The target was a single-stranded DNA-binding protein from Piscirickettsiaceae, possibly one domain of it, and the binder was a nanobody.

Target sequence: MTTTANNNQANFFNLHLTGLAYVNRMREVKPKKGNPFTSVTLAFLRGSSDDVEYTYVDCIVRGSDALSLLQQWQESISDQQKVLVTAKVGDIFPEAFEHNNKTYASIKGRLLTIDMMKVNGDLVFEAEKLSKTDYFKKQNPTVTLDPQDPELKTREAWLANVGYEQISDFEWKL

Starting nanobody: DVQLQASGGGSVQAGGSLRLSCVASQNVFDKLFSGWYRQVPGSQRERVALIIKNSPEYAGSVEGRFTISRDNAKNSIYLQMNNLKPEDSAVYYCRADFYGTYWGQGTQVTVSS

A model of the two together, with the target as the first chain:
Amino acid sequence: MTTTANNNQANFFNLHLTGLAYVNRMREVKPKKGNPFTSVTLAFLRGSSDDVEYTYVDCIVRGSDALSLLQQWQESISDQQKVLVTAKVGDIFPEAFEHNNKTYASIKGRLLTIDMMKVNGDLVFEAEKLSKTDYFKKQNPTVTLDPQDPELKTREAWLANVGYEQISDFEWKL
Amino acid sequence: DVQLQASGGGSVQAGGSLRLSCVASQNVFDKLFSGWYRQVPGSQRERVALIIKNSPEYAGSVEGRFTISRDNAKNSIYLQMNNLKPEDSAVYYCRADFYGTYWGQGTQVTVSS
């Protein structure tokens, strides 16, 4: 018996690959079912700088910021210019395929973020790099403390020191 | 199956020139990484000249004397070697990298004093 599954929500396990890669083969894919999407091949650098080897990752581009950045530079990618990125790819899995009686290996995944891009050695994009404190503040504009926390006073002192204001007995806000 | 065929080696006196060629059985040189390495018996292969995408890079010992080039219509890369020196004597191997690493069979270059 087939049952109807509710699949309006995508939850991914955090199996990620992060590294430095050249961007190749940016293309629009028009599947038989579903909407067009952008695909790209990332050649991640591995080994030593004196003997570089590559791990190929074929990605569906899923991050909207990453897609916009790739589109901005798509002519450079198509012209085989050196487009180098620091990227995070999620939901990775291996794929073996045959072509002309030779087996090839690649990794498939979902391109989530690009944190840095250089084109022909020139830095053209870099994501904001935050200290641990600034990252915490960005992610937690409001903090609620546990009244039963044995370290409550230490946490309150830290919050005050980094710029939070206490708005109630256990709530702090930037 | 990707096959690389290297040619153009030979004997030449110091100061002379040679042009190496490498032909691929399919279109692999315009994908990511290709180039020339060389090896003297008893040593590891060493980088001579590479093209990464469209950007050539050279080992310091050959910069200014060697020029790598590519002809995508002929599935070929070339190494123009000018002002050759006895220390350039080696077997020269072409390489391409696209979902794996492929090597040519090598071509001997011998430079005499």
């Amino acid at each position: 018996m087939t049952t109807t599954a509710n699949n309006n929500q995508a939850n991914f396990f955090n199996l990620h690959l992060t590294g430095l890669a050249y961007v190749n083969r940016m293309r629009e894919v028009k599947p038989k079912k579903g909407n067009p999407f952008t695909s790209v091949t990332l050649a991640f650098l591995r080994g030593s700088s004196d003997d570089v080897e590559y791990t190929y990752v074929d990605c569906i581009v899923r991050g909207s910021d990453a897609l916009s950045l790739l589109q901005q530079w798509q002519e450079s990618i198509s012209d085989q210019q050196k487009v180098l990125v620091t990227a995070k790819v999620g939901d990775i899995f291996p794929e073996a395929f045959e072509h002309n009686n030779k087996t090839y290996a690649s990794i498939k995944g979902r391109l989530l973020t690009i944190d840095m891009m250089k084109v022909n050695g020139d830095l053209v994009f870099e994501a904001e790099k935050l200290s641990k404190t600034d990252y915490f503040k960005k992610q937690n504009p409001t903090v609620t403390l546990d009244p039963q926390d044995p370290e409550l006073k230490t946490r309150e002192a830290w919050l005050a020191n980094v710029g939070y204001e206490q708005i109630s007995d256990f709530e702090w806000k930037l | 199956d990707v096959q690389l065929q290297a040619s153009g080696g030979g004997s030449v006196q110091a100061g002379g020139s040679l042009r190496l060629s490498c032909v691929a059985s399919q279109n692999v040189f315009d994908k990511l990484f290709s180039g020339w390495y060389r090896q003297v018996p008893g040593s590891q292969r060493e980088r001579v000249a590479l093209i990464i995408k469209n950007s050539p890079e050279y080992a310091g010992s050959v910069e200014g004397r060697f020029t790598i080039s590519r002809d995508n219509a002929k599935n070929s890369i070339y190494l123009q070697m000018n002002n050759l020196k006895p220390e350039d004597s080696a077997v020269y191997y072409c390489r391409a990298d696209f979902y794996g690493t492929y090597w040519g069979q090598g071509t001997q270059v011998t430079v005499s004093s």

The site lay mostly on target strands bearing the aromatic residues Y22, Y54, Y56, F97 and Y104, flanked by polar N24, D79, Q80, K82 and K102. Numbering runs sequentially along each chain, without an antibody scheme.

All structures and binding outcomes here were computed, not measured. Each variant was built on and compared with the current lead, initially the starting nanobody.

## Variant 1: positions 54, 97 and 99

With N to D at position 54, D to E at 97 and Y to N at 99, predicted affinity was far lower. Binder N54 in CDR2 had hydrogen-bonded to target D79 and Q80. In CDR3, Y99 had nestled among target aromatics, while D97 only grazed the surface. The variant had no reliable pose, and the edits' effects could not be separated.

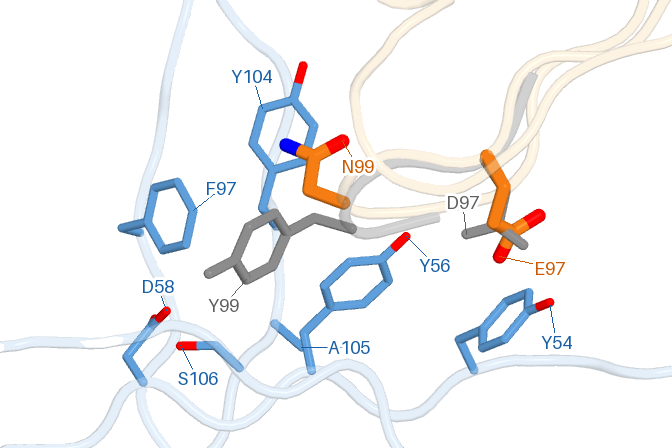
Binder edits Y99N and D97E, overlaid on the earlier pose near target Y56, D58 and F97, with old side chains gray, new ones orange and target residues blue. In every panel, a dashed line is a polar contact in that particular model; the text goes by what most predictions agree on, which may be fewer bonds.

## Variant 2: positions 54, 97 and 98

Combining N to G at position 54, D to N at 97 and F to M at 98 was predicted to be strongly affinity-reducing. No dependable pose emerged. Binder D97 and F98 had only brushed the target, making the hydrogen-bonding N54 a plausible but unproven suspect.

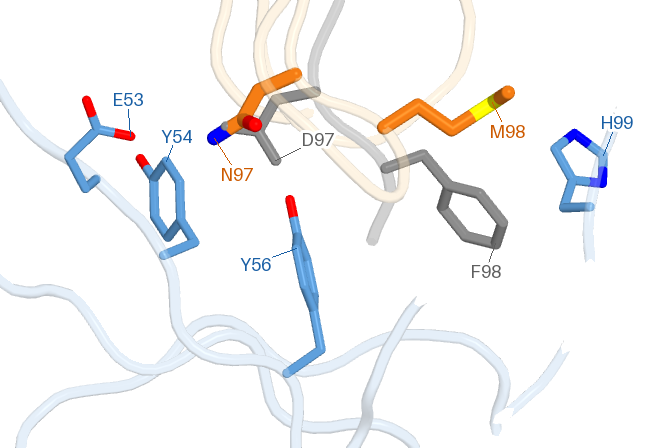
Binder edits F98M and D97N near target E53, Y54, Y56 and H99.

## Variant 3: position 54

Changing N to I at position 54 hurt predicted binding badly, leaving the placement uncertain. The asparagine side chain had hydrogen-bonded to the backbone of target D79, and its own backbone had paired with that of Q80. Isoleucine cannot make the side-chain bond, and its branching may also have strained the loop.

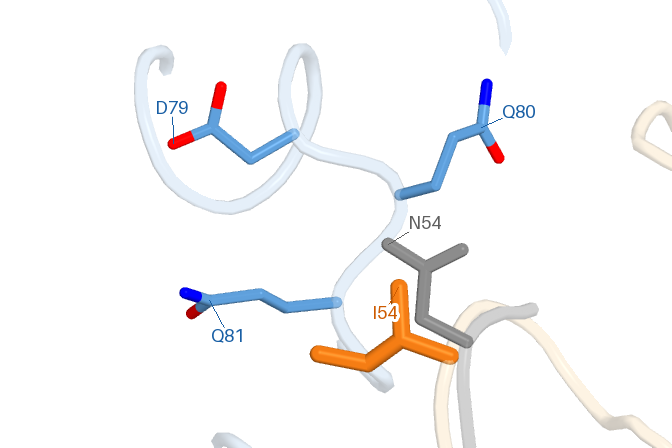
Binder edit N54I, overlaid on the earlier pose beside target D79, Q80 and Q81.

## Variant 4: position 100

With G to E at position 100, predicted affinity was far higher. This CDR3 glycine had made no steady contact, whereas glutamate formed a salt bridge with target K102. Binder Y99 also packed against target D58, although binder K53 lost its bond to the target V23 backbone. Pairing a spare position with an opposite charge probably drove the gain. This variant became the current lead.

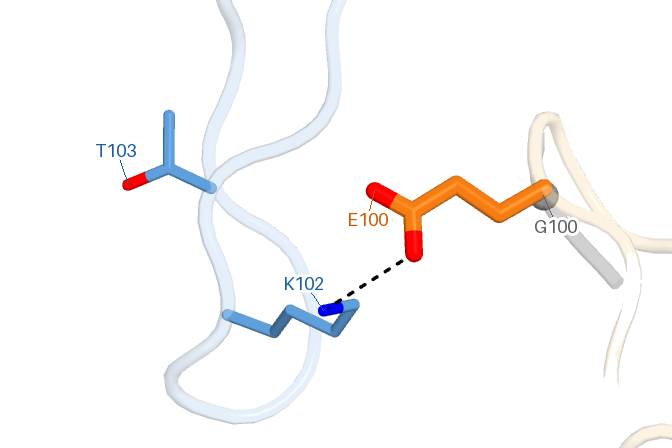
Binder edit G100E beside target K102 and T103.

## Variant 5: positions 32, 33 and 52

Together, L to I at position 32, F to T at 33 and I to K at 52 were classed by prediction as strongly affinity-reducing. In CDR1, L32 had rested on target Y22, A43, Y54 and Y56, and F33 on Y54. Binder I52 had touched target Y22 and K82. No convincing pose remained. Poorer hydrophobic packing or repulsion between lysines could each have contributed.

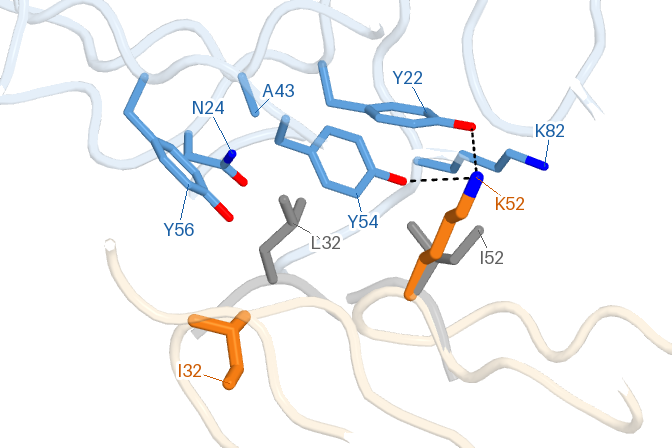
Binder edits L32I and I52K among target Y22, A43, Y54, Y56 and K82.

## Variant 6: position 97

The edit of D to E at position 97 was expected to hurt binding. In the current lead, D97 packed against target Y54 and hydrogen-bonded through its backbone to Y56. Glutamate touched both rings but lost that bond, suggesting that extra length disturbed the fit. A new bond from binder Y102 to target Y104 did not compensate.

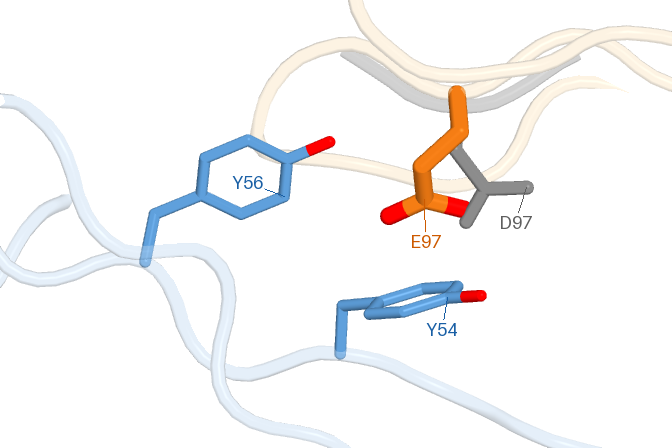
Binder edit D97E beside target Y54 and Y56.

## Variant 7: position 54

With G replacing N at position 54, modelled affinity fell far below the current lead's. The hydrogen bonds to target D79 and Q80 disappeared, and glycine merely skimmed Q80. Since removing the side chain and making it hydrophobic both proved costly, asparagine's amide probably helped hold this loop against the target.

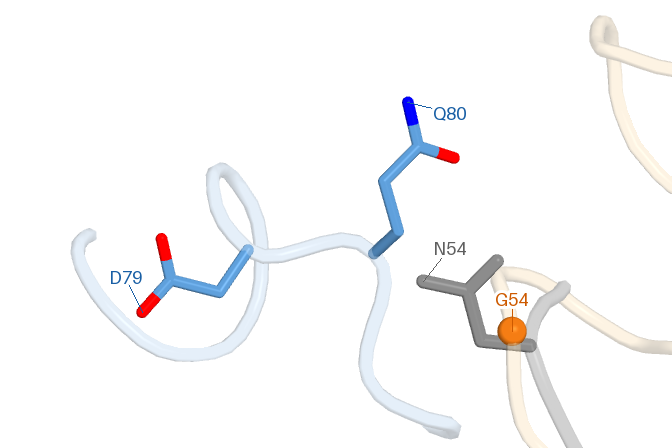
Binder edit N54G beside target D79 and Q80.

## Variant 8: position 31

Changing K to F at position 31 was predicted to be roughly affinity-neutral. The CDR1 lysine had scarcely reached target N24. Phenylalanine bonded to N24 through its backbone and packed against target R25 and Y56, and further contacts appeared elsewhere. These additions did not explain the unchanged outcome, and the edit was not kept at this point.

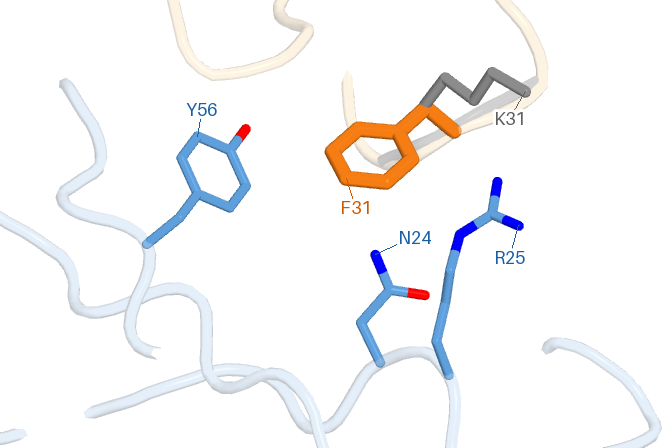
Binder edit K31F near target N24, R25 and Y56.

## Variant 9: position 53

The edit of K to N at position 53 hurt computed binding greatly. This CDR2 lysine had hydrogen-bonded to target N24 and Q80 and packed against Q80 and Q81. Asparagine kept the packing and bonded to N24 and the backbones of V23 and Q81. The contacts offered no clear reason for the drop, though burying a short polar group in place of lysine's long carbon chain may have been costly.

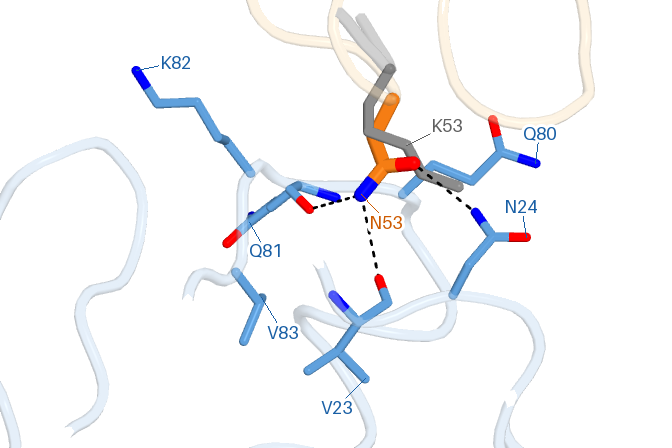
Binder edit K53N among target V23, N24, Q80 and Q81.

## Variant 10: position 52

With I to T at position 52, predicted affinity was lower. Isoleucine had lain against target Y22 and K82, while threonine touched Q80 instead. CDR1 contacts shifted too: despite new ones, binder L32 lost target Y22 and Y56, and binder F33 traded target Y54 for Y22. The smaller, more polar residue seemed to unsettle packing beyond its own position.

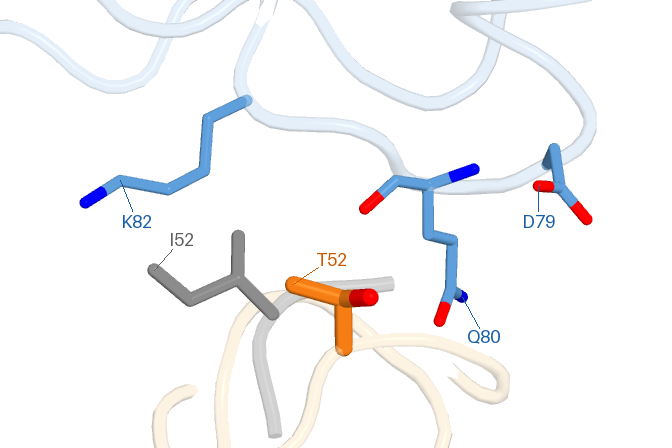
Binder edit I52T near target D79, Q80 and K82, with the old binder overlaid on the new pose.

## Variant 11: position 97

Changing D to L at position 97 was computed to be affinity-reducing. Leucine packed against target Y54 and Y56 but, like glutamate, lost the backbone bond to Y56. Contacts appeared elsewhere, while binder L32 left target A43 and binder Y99 stopped packing on target D58. Aspartate's compact shape probably suited this spot better than either replacement.

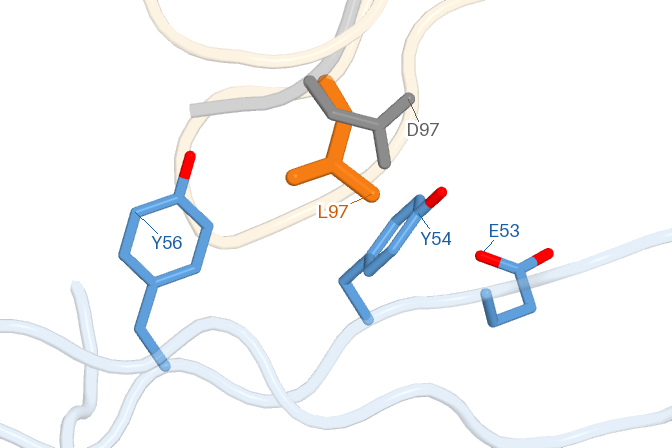
Binder edit D97L near target E53, Y54 and Y56.

## Variant 12: positions 57, 95 and 102

The combination of E to D at position 57, R to L at 95 and Y to E at 102 severely hurt predicted binding. Binder E57 had formed a salt bridge with target K82, R95 had bonded to the target V52 backbone, and Y102 had leaned on target K102. With no trustworthy pose, the blame could not be assigned to any single edit.

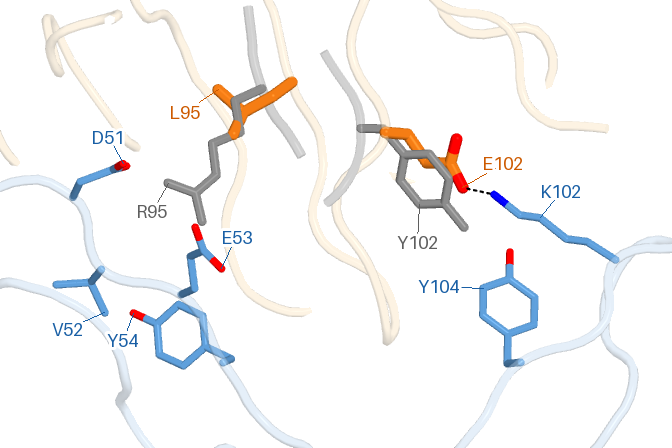
Binder edits Y102E and R95L near target V52, E53, K102 and Y104.

## Variant 13: position 55

With S to W at position 55, expected affinity was far lower. The CDR2 serine had only lightly touched target K82 and N120, and the tryptophan variant could not be placed with confidence. A light contact need not mean spare room: the large ring may have crowded the target or distorted the loop.

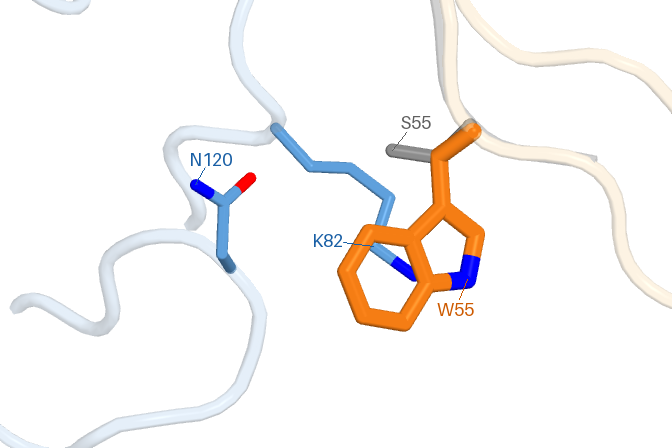
Binder edit S55W, overlaid on the earlier pose near target K82 and N120.

## Variant 14: position 99

On its own, Y to N at position 99 was predicted to be strongly affinity-reducing, and it gave no reliable pose. Tyrosine had packed against target Y56, D58, F97, Y104 and S106 while hydrogen-bonding to D58. Asparagine offered a polar tip but neither the ring nor the reach, so it probably left this aromatic hollow unfilled.

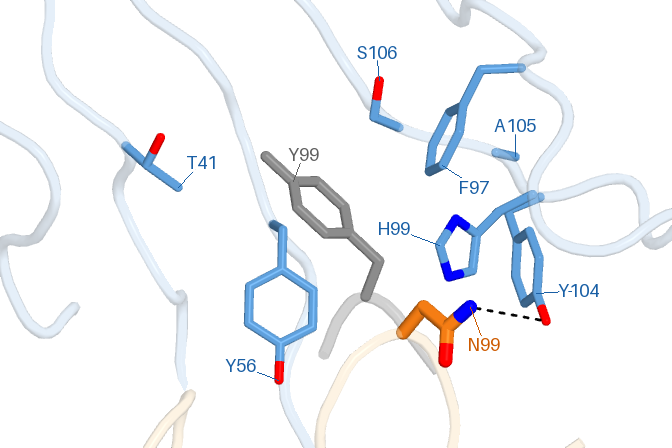
Binder edit Y99N among target Y56, F97, Y104 and S106.

## Variant 15: position 53

The edit of K to L at position 53 helped predicted binding. Leucine gave up lysine's hydrogen bonds and packed against target Y22, N24 and Q80, while the backbone of binder K31 gained bonds to N24 and Q80. Set beside the asparagine result, this suggested that nonpolar bulk mattered more here than side-chain hydrogen bonds. This variant became the current lead.

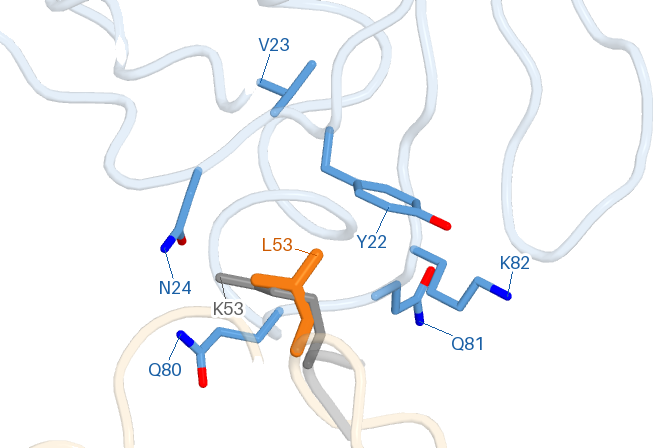
Binder edit K53L among target Y22, N24 and Q80.

## Variant 16: positions 31, 32 and 33

With K to F at position 31, L to F at 32 and F to L at 33, predicted affinity was higher. Binder F31 added packing on target R25 and Y56, keeping the backbone bond to N24 but losing that to Q80. F32 and L33 retained their predecessors' partners. Elsewhere, binder D97 moved from target Y54 to Y56, Q26 reached target N100, and I52 and R95 lost contacts with target Y22 and V52, respectively. The reshaped CDR1 may have fitted the tyrosines better, but no edit could take sole credit, and F31 alone had been neutral earlier. All three were kept.

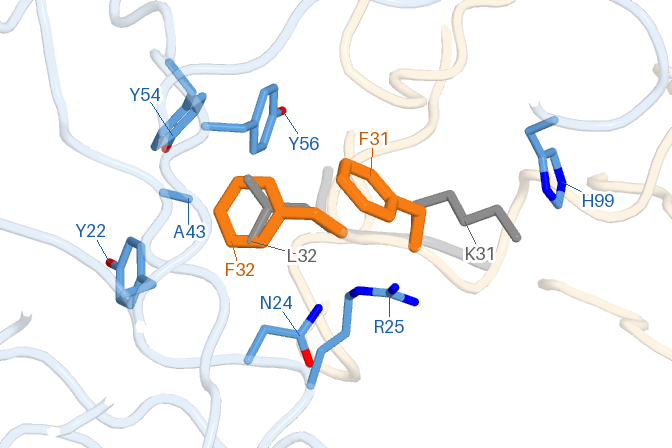
Binder edits L32F and K31F near target Y22, R25, Y54 and Y56.

## What the predictions favored

The best design carried F31, F32, L33, L53 and E100. It had a confidently modelled interface and far higher predicted affinity than the starting nanobody.

Final nanobody: DVQLQASGGGSVQAGGSLRLSCVASQNVFDFFLSGWYRQVPGSQRERVALIILNSPEYAGSVEGRFTISRDNAKNSIYLQMNNLKPEDSAVYYCRADFYETYWGQGTQVTVSS

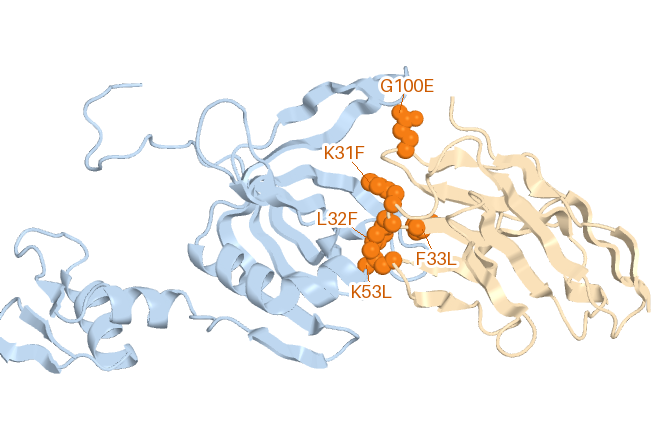
The final complex, with the target pale blue, the binder pale orange and side chains differing from the start as orange spheres.

The predictions favored covering the target's aromatic face with hydrophobic side chains at binder positions 31 to 33, and with tyrosine at 99 bonding to target D58. Near target Y22, Q80 and K82, they favored nonpolar isoleucine at binder 52 and leucine at 53, followed by asparagine at 54 to engage the target backbone. Compact aspartate suited binder 97. Acidic residues met the flanking target lysines: binder E100 paired with K102, and E57, never tested alone, with K82.

The changes to avoid, by these predictions, were short polar residues at binder 52, 53 or 99, loss of asparagine at 54, a bulky ring at 55 and larger side chains at 97.